# Reading an antibody interface on a glutaredoxin family protein

The target is a glutaredoxin family protein from a Chloroflexota bacterium, and the binder is an antibody Fv. All structures and binding outcomes here come from computation, not from measurement.

Target: MALQPHPGTLLLYRRTDCTLCDEARILVQAALEQRVLRGESAVSVREVDVASDAELERRFGASVPVLSIDGMELGLAVSGRQIQAFLDRALGRAV

Starting design: VH: QVQLQESGPELVKPGASVKISCKASGYTFTKYEMSWVKQSNGKSLEWIGIILPKSGGTNYNQKFKGKATLTVDQASSTAYMQLNSLTSEDSAVYYCVRMDQGQGVLDYWGQGTTLTVSS VL: DIVLTQSPSSIYASLGERVTLTCKASQDITDLFNWFQQKPGKSPKTLIYRSDRLMDGVPSRFSGGGSGQDYSLTISSLEFEDIGIYYCLQLSPNTYTFGGGTRLEIK

Modelled complex:
Amino acid sequence: MALQPHPGTLLLYRRTDCTLCDEARILVQAALEQRVLRGESAVSVREVDVASDAELERRFGASVPVLSIDGMELGLAVSGRQIQAFLDRALGRAV
Amino acid sequence: QVQLQESGPELVKPGASVKISCKASGYTFTKYEMSWVKQSNGKSLEWIGIILPKSGGTNYNQKFKGKATLTVDQASSTAYMQLNSLTSEDSAVYYCVRMDQGQGVLDYWGQGTTLTVSS
Amino acid sequence: DIVLTQSPSSIYASLGERVTLTCKASQDITDLFNWFQQKPGKSPKTLIYRSDRLMDGVPSRFSGGGSGQDYSLTISSLEFEDIGIYYCLQLSPNTYTFGGGTRLEIK
């Protein structure tokens, strides 16, 4: 029986011309691929430019890149270890 | 040639307010953030806060909430820091520092503004 | 709160020596880590960002490294113009934290 992918979307808040944000995208993709290899559901990723909305700029502008899913957030998400731990906390981890 | 030119030294009495300016040149002012840093006794460095010139959005070190207010004037490419209710503990050199958040670096420093608070 | 401890507070070294300055964080941090130099009477100058990346115009004798809680700045061959105070800085959400500085002098 095939399992459905997890319906949630991981948001990556970013800016244009942001090297840290580009690196975060790569690290997030790698972390999600590792989770799928160990049997976790797939998660889609959506990038959001904080400059597109004054409230996003106010909330996240000094902390990009920011990961967000299911009401949880990780600011300055530039460490693979922190990103893995964040995803495990937000999405759970198979044993 | 990125340059940050701060206003001149200030000698003020306790209880007064002061507004320090930082005029930026050599880059697109709204593309980078501006931080402010306090240097006490010629050595100790403390981050005060950051302002995003495009939106005017700010984030402060908790220690400086209520003490410092950061603003910008985009038309003149100038950042400002106002310090209120001055005491002798506010005597320090204050730097404006450009933040390149996309690279994670405080990359260019102003020359510093010496503030002396004396009775 | 994250604390950065730089030790020792002063280093005395000879011209041409390899010098290593250390900065220890009170908890694991990221590579959002800068080093800067302050010469007497001058404003600071940023040397290194992302823990190991040199700013443009910084001599290649400078290098940075480390991870987790332990970070270092190395000068491969000390020159006279390297005298000054060196500070580390970490960037995290809602706060930036500086080390207390290490004074580098020629003996």

Binder residues are marked HC (heavy chain) or LC (light chain), and unmarked residues belong to the target. Numbering runs sequentially along each chain.

At the start, HC Gln101 hydrogen-bonds to the backbone of Gly61, Ala62 and Val64, while the backbone of HC Gly102 pairs with that of Thr19 and Leu20. HC Leu52 rests against Glu57 and Gly61. LC Leu32 covers Leu20, Leu76 and Val78, and LC Pro93 lies against Gly75 and Leu76. Salt bridges join HC Glu33 to Arg15, LC Asp28 to Arg81, and LC Arg50 and LC Arg53 to Glu23.

Each round alters the parent sequence, meaning the best design so far, and is compared with it.

## The heavy-chain loops and the Leu20 patch

Problem: Round 1 swaps HC Gly57 to Tyr, HC Gln103 to Asn, LC Phe33 to Val and LC Asn94 to Thr. Only HC Gln103 has a steady contact, a hydrogen bond to Thr19. Does the binder hold on any differently?

Solution: Yes, it is predicted to hold on better, and this becomes the parent sequence. HC Tyr57 lies against Glu57 and Arg58, HC Asn103 just brushes Thr19 and Leu20, and neither LC newcomer makes steady contact. HC Gln101 trades its hydrogen bond to Val64 for one to Arg15. The ring plausibly helps by covering helix surface that glycine cannot reach, but no swap is tested alone.

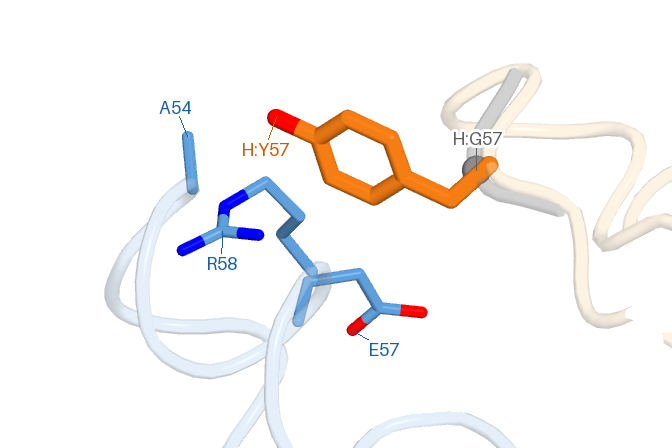
HC Gly57 to Tyr beside Ala54, Glu57 and Arg58, with the old side chain gray, the new one orange and target residues blue. Dashes in these pictures mark polar contacts in a single prediction; the discussion ignores those that don't recur across predictions.

Problem: Round 2 swaps HC Gly102 to Asp, LC Arg50 to Thr, LC Leu91 to Phe and LC Pro93 to Thr. In that order, the old residues bond to the Thr19 and Leu20 backbone, contact Leu20 and Glu23, graze Leu76, and lie against Gly75 and Leu76. Good or bad for binding?

Solution: Bad, by prediction, and the binder sits differently. HC Asp102 and LC Thr50 graze Arg81, the LC Phe91 backbone hydrogen-bonds to Gln82, and LC Thr93 skims Leu74, Gln82 and Arg89. Losing several anchors together probably unseats the original arrangement.

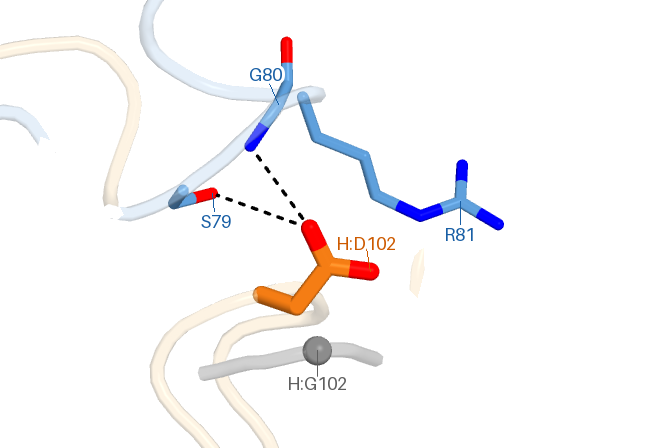
HC Gly102 to Asp near Ser79, Gly80 and Arg81, with the parent overlaid on the variant's pose.

Problem: Round 3 swaps HC Tyr57 to Ile, HC Asn103 to Gln, LC Leu32 to Phe and LC Ser92 to Trp. The tyrosine covers Glu57 and Arg58, and the leucine covers Leu20, Leu76 and Val78. The asparagine brushes Thr19 and Leu20, and the serine brushes Leu76. Would this be a step backward?

Solution: Yes, predicted binding worsens greatly, and no reliable complex emerges. The new rings may crowd the surface around Leu76, though that is only a guess.

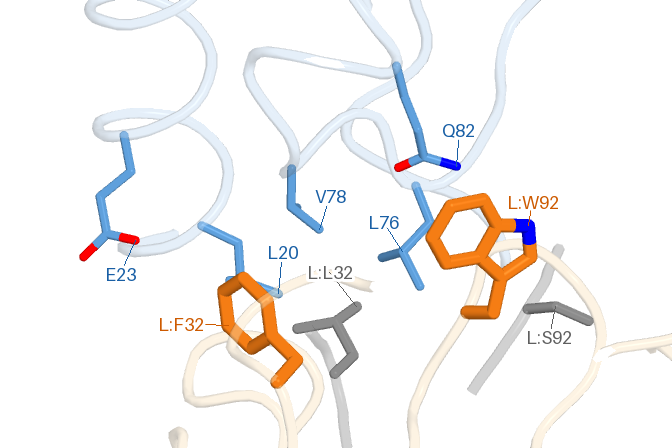
LC Leu32 to Phe and LC Ser92 to Trp near Leu20, Leu76 and Val78.

## Around Gly61 and Leu76

Problem: Round 4 swaps HC Leu52 to Tyr. The leucine nestles against Glu57, Gly61 and Ala62. Does this weaken or strengthen the grip?

Solution: It weakens the modelled grip. The tyrosine contacts Arg15, Gly61 and Ala62 and hydrogen-bonds to the backbone of the latter pair, but it leaves Glu57. The compact leucine may simply fit better, and added hydrogen bonds are no guarantee of a gain.

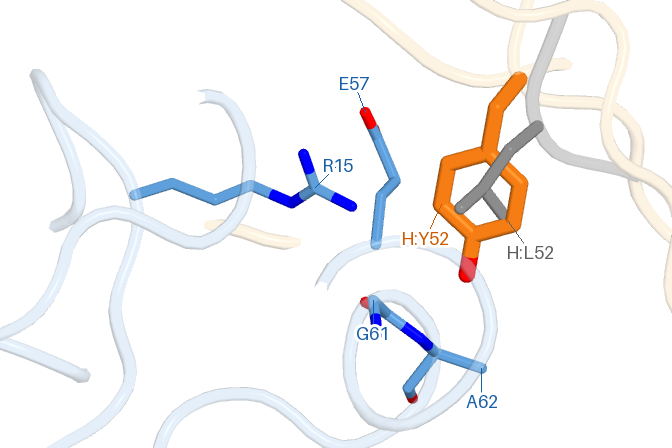
HC Leu52 to Tyr among Arg15, Glu57, Gly61 and Ala62.

Problem: Round 5 swaps HC Leu52 to Glu, LC Arg53 to Ser, LC Leu91 to Ile and LC Pro93 to Met. HC Leu52 sits against Glu57, Gly61 and Ala62, and LC Pro93 against Gly75 and Leu76. LC Arg53 now only grazes Glu23, as LC Leu91 does Leu76. Is binding lower or higher afterward?

Solution: Far lower, the prediction says, with no dependable placement of the binder. An acid beside Glu57 could be repelled, and the proline is gone too, so the cause cannot be singled out.

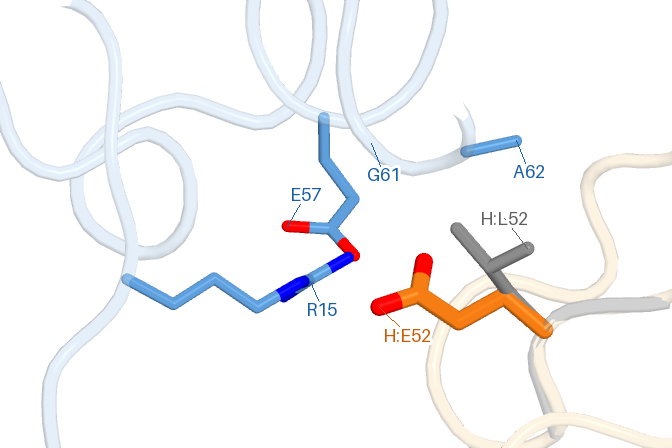
HC Leu52 to Glu, overlaid on the parent's pose near Arg15, Glu57, Gly61 and Ala62.

Problem: Round 6 swaps only LC Pro93 to Glu, replacing the ring that lies against Gly75 and Leu76. Does the binder's hold change?

Solution: Yes, it loses much of its predicted hold. The glutamate hardly reaches Leu76, LC Leu32 loses Leu76, and HC Leu52 loses Ala62. Proline offers a nonpolar surface and a stiff backbone, and both may help to seat the wider interface.

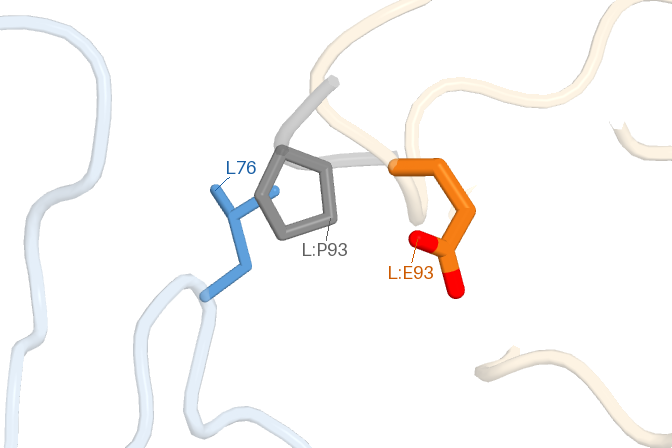
LC Pro93 to Glu beside Leu76, with the parent overlaid on the variant's pose.

Problem: Round 7 swaps HC Leu52 to Ile, HC Ser55 to Leu, HC Gly102 to Tyr and LC Arg53 to Tyr. The leucine contacts Glu57, Gly61 and Ala62, and the glycine bonds to the Thr19 and Leu20 backbone. The serine skims Glu57, and the arginine skims Glu23. Good or bad for binding?

Solution: Very bad in the model, and the binder relocates. HC Ile52 grazes Val78, HC Leu55 meets Leu20 and Glu23, HC Tyr102 lies against Leu27, Gly80 and Gln84, and LC Tyr53 hydrogen-bonds to Arg93. As in round 2, replacing HC Gly102 accompanies a new pose, which hints that its close backbone approach leaves little room for a side chain.

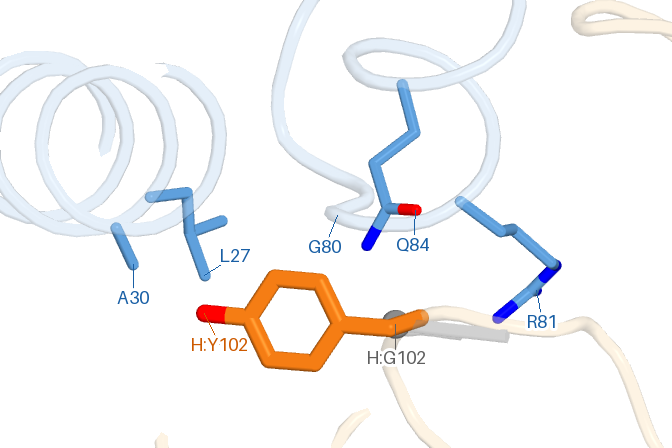
HC Gly102 to Tyr near Leu27, Gly80 and Gln84, with the parent overlaid on the variant's pose.

Problem: Round 8 swaps LC Ser92 to Ala, where the serine makes glancing contact with Leu76. Would this be a step backward?

Solution: No, predicted binding more or less stands still, and the parent sequence stays. Alanine brushes Leu76 just as lightly, so the hydroxyl seems to contribute little.

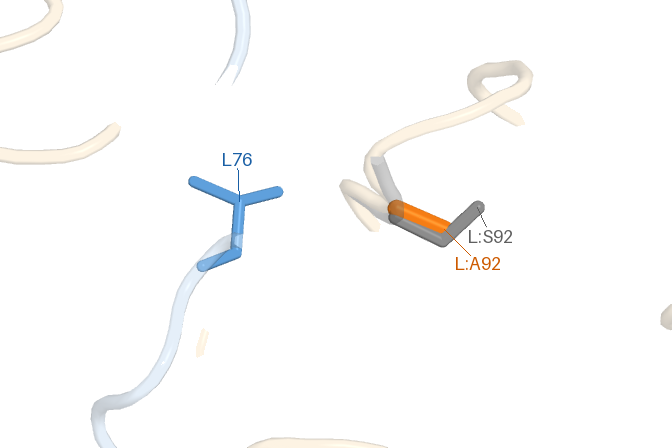
LC Ser92 to Ala beside Leu76.

## The Arg15 side and the light-chain loops

Problem: Round 9 swaps HC Glu33 to Val, HC Gln101 to Met, LC Leu32 to Pro and LC Ser92 to Asp. HC Gln101 hydrogen-bonds to Arg15 and the Gly61 and Ala62 backbone, and also contacts Val64. LC Leu32 covers Leu20, Leu76 and Val78. HC Glu33 now just grazes Arg15, and LC Ser92 grazes Leu76. Is the grip weakened or strengthened?

Solution: The computed grip is much weaker, and the model finds no convincing complex. Methionine cannot reproduce the amide's hydrogen bonds, and proline lacks leucine's reach. Either could contribute.

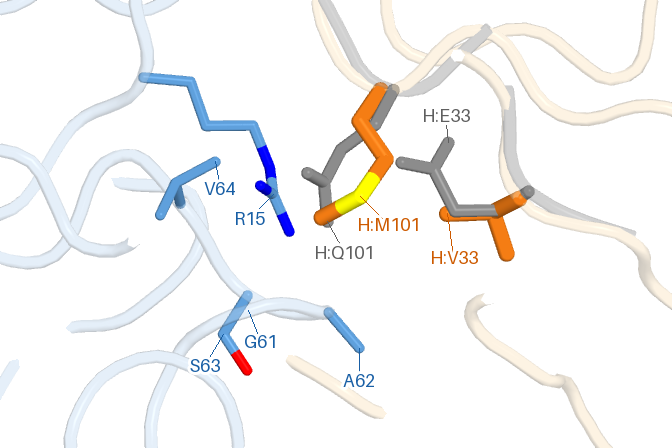
HC Gln101 to Met and HC Glu33 to Val, overlaid on the parent's pose near Arg15, Gly61, Ala62 and Val64.

Problem: Round 10 swaps LC Ser51 to Asp, at a position with no steady target contact. Is binding lower or higher?

Solution: Predicted binding is higher, and the swap joins the parent sequence. The aspartate makes no steady contact either, but LC Thr30 gains a hydrogen bond to the Leu76 backbone. The effect looks indirect, perhaps through a settling of the neighboring loop.

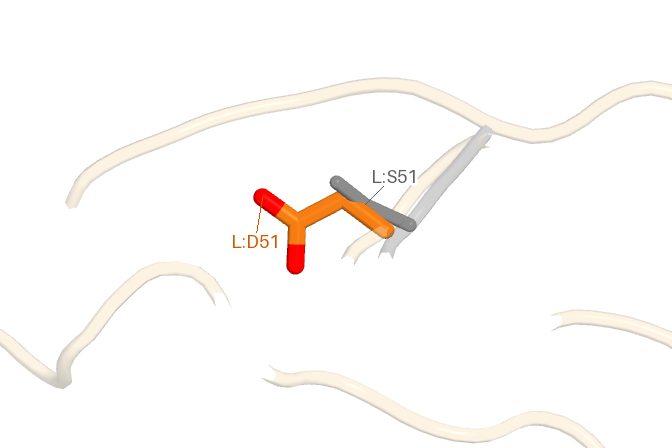
LC Ser51 to Asp, with no target residue close enough to draw.

Problem: Round 11 swaps LC Pro93 to Gly, again at the position facing Gly75 and Leu76. Does the binder hold on differently?

Solution: Yes, its modelled hold is far poorer. Glycine keeps no steady contact, LC Thr30 loses its bond to Leu76, and HC Tyr57 leaves Glu57. Since glycine is uncharged, this round and round 6 together point to the loss of proline's shape or stiffness more than to charge.

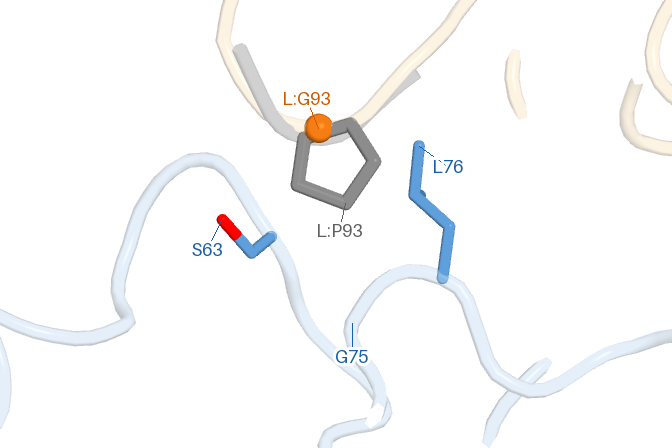
LC Pro93 to Gly near Ser63, Gly75 and Leu76.

## HC CDR2 and the charged rim

Problem: Round 12 swaps HC Pro53 to Thr. This proline has no steady contact with the target. Good or bad for binding?

Solution: Good, according to the prediction, and it enters the parent sequence. The threonine also stays off the target, while HC Gln101 gives up its hydrogen bond and other contact with Ala62. The contacts do not explain the gain.

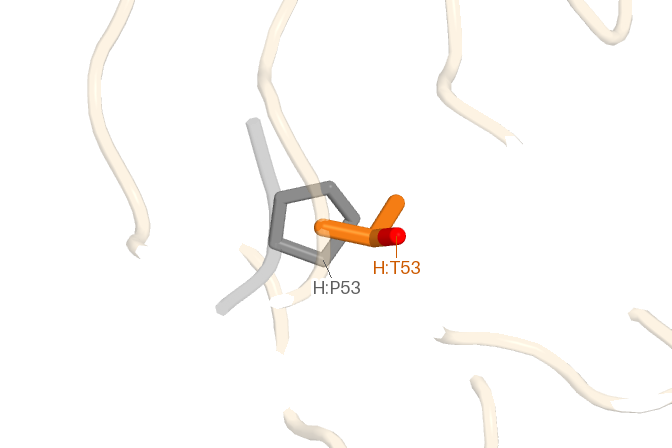
HC Pro53 to Thr, with no target residue near enough to show.

Problem: Round 13 swaps LC Arg50 to Glu. The arginine lies along Leu20 and forms a salt bridge with Glu23. Would this be a step backward?

Solution: Yes, a large one for predicted binding. The glutamate puts negative charge beside Glu23, LC Thr30 loses its bond to Leu76, and LC Asp31 slips off Ser79. Turning attraction into repulsion probably disturbs this whole edge.

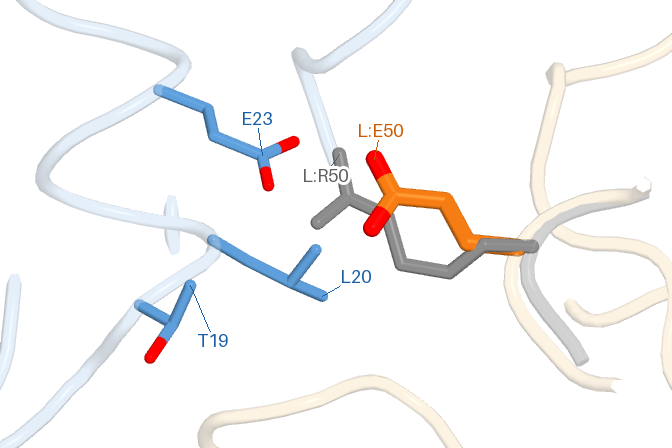
LC Arg50 to Glu facing Thr19, Leu20 and Glu23.

Problem: Round 14 swaps HC Glu33 to Gln, LC Asp31 to His, LC Leu32 to Phe and LC Pro93 to Glu. The glutamate grazes Arg15, and the aspartate contacts Ser79 and forms a salt bridge with Arg81. The leucine covers Leu20, Leu76 and Val78, and the proline meets Gly75 and Leu76. Does the grip weaken or strengthen?

Solution: It weakens sharply in the prediction. HC Gln33 still grazes Arg15, but LC His31 has no steady contact, LC Phe32 keeps only Leu20 and Val78, and LC Glu93 scarcely meets Leu76. Elsewhere, HC Leu52 loses Ala62, HC Gln101 loses Val64, and LC Asp28 loses a hydrogen bond to Gln82. LC Pro93 to Glu is very costly alone, so the other swaps are hard to judge.

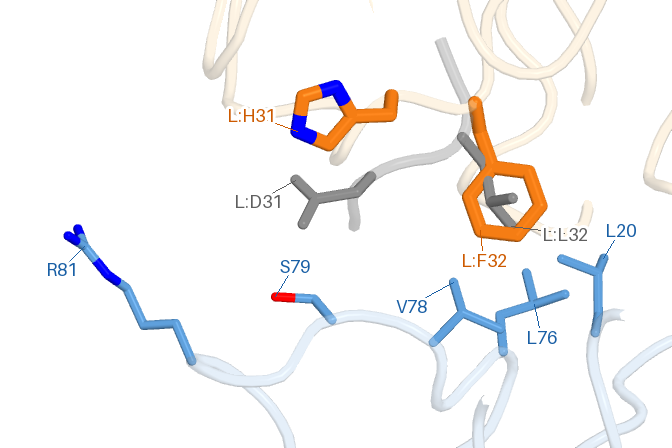
LC Leu32 to Phe and LC Asp31 to His near Leu20, Leu76, Val78, Ser79 and Arg81.

Problem: Round 15 swaps HC Leu52 to Gln, HC Ser55 to Arg, HC Asn103 to Gln and LC Pro93 to Ser. The leucine contacts Glu57, Gly61 and Ala62, and the serine rests on Glu57. The asparagine brushes Thr19 and Leu20, and the proline lies against Gly75 and Leu76. Is binding lower or higher?

Solution: It is predicted to be far lower, with no trustworthy pose. Arginine might pair with Glu57, but any such benefit is probably outweighed by turning two nonpolar anchors polar.

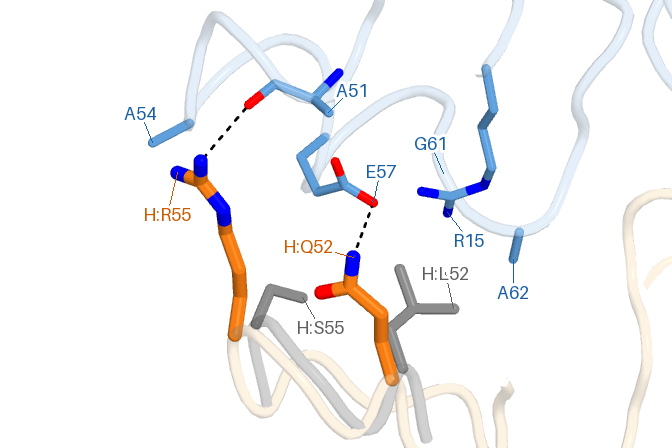
HC Leu52 to Gln and HC Ser55 to Arg near Ala54, Glu57, Gly61 and Ala62.

## What this target wants

The best design comes from round 12. It carries HC Pro53 to Thr, HC Gly57 to Tyr, HC Gln103 to Asn, LC Phe33 to Val, LC Ser51 to Asp and LC Asn94 to Thr. Its predicted binding is far better than the starting design's, and the interface is modelled with confidence.

Final design: VH: QVQLQESGPELVKPGASVKISCKASGYTFTKYEMSWVKQSNGKSLEWIGIILTKSGYTNYNQKFKGKATLTVDQASSTAYMQLNSLTSEDSAVYYCVRMDQGNGVLDYWGQGTTLTVSS VL: DIVLTQSPSSIYASLGERVTLTCKASQDITDLVNWFQQKPGKSPKTLIYRDDRLMDGVPSRFSGGGSGQDYSLTISSLEFEDIGIYYCLQLSPTTYTFGGGTRLEIK

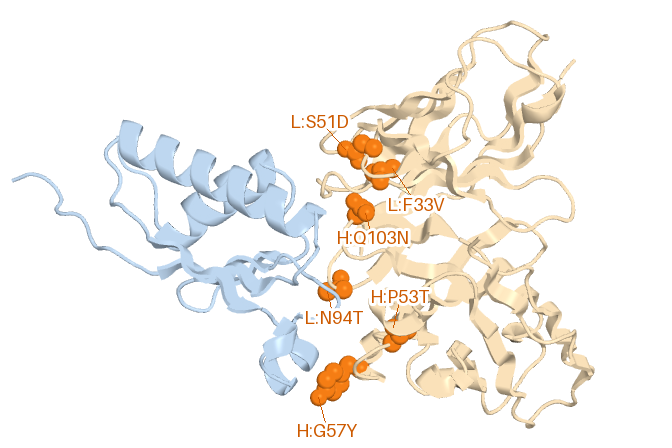
The final complex, with the target pale blue, the binder pale orange and the changed side chains as orange spheres.

The predictions favor compact nonpolar side chains at three sites: LC Pro93 against Gly75 and Leu76, HC Leu52 against Glu57, Gly61 and Ala62, and LC Leu32 over Leu20, Leu76 and Val78. They also favor HC Gly102 for the backbone approach to Thr19 and Leu20, the HC Gln101 amide for Arg15 and Gly61, and the HC Tyr57 ring over Glu57 and Arg58. At the rim, they favor complementary charges, with LC Arg50 facing Glu23 and LC Asp28 and LC Asp31 facing Arg81.

Swaps made alone give the firmest warnings: avoid an acid at LC 50, glutamate or glycine at LC 93, and tyrosine at HC 52. The case for the other contact positions rests on grouped swaps or modelled contacts. LC 92 tolerates either serine or alanine, and the predicted gains come from rounds that keep the main anchors and alter the positions around them.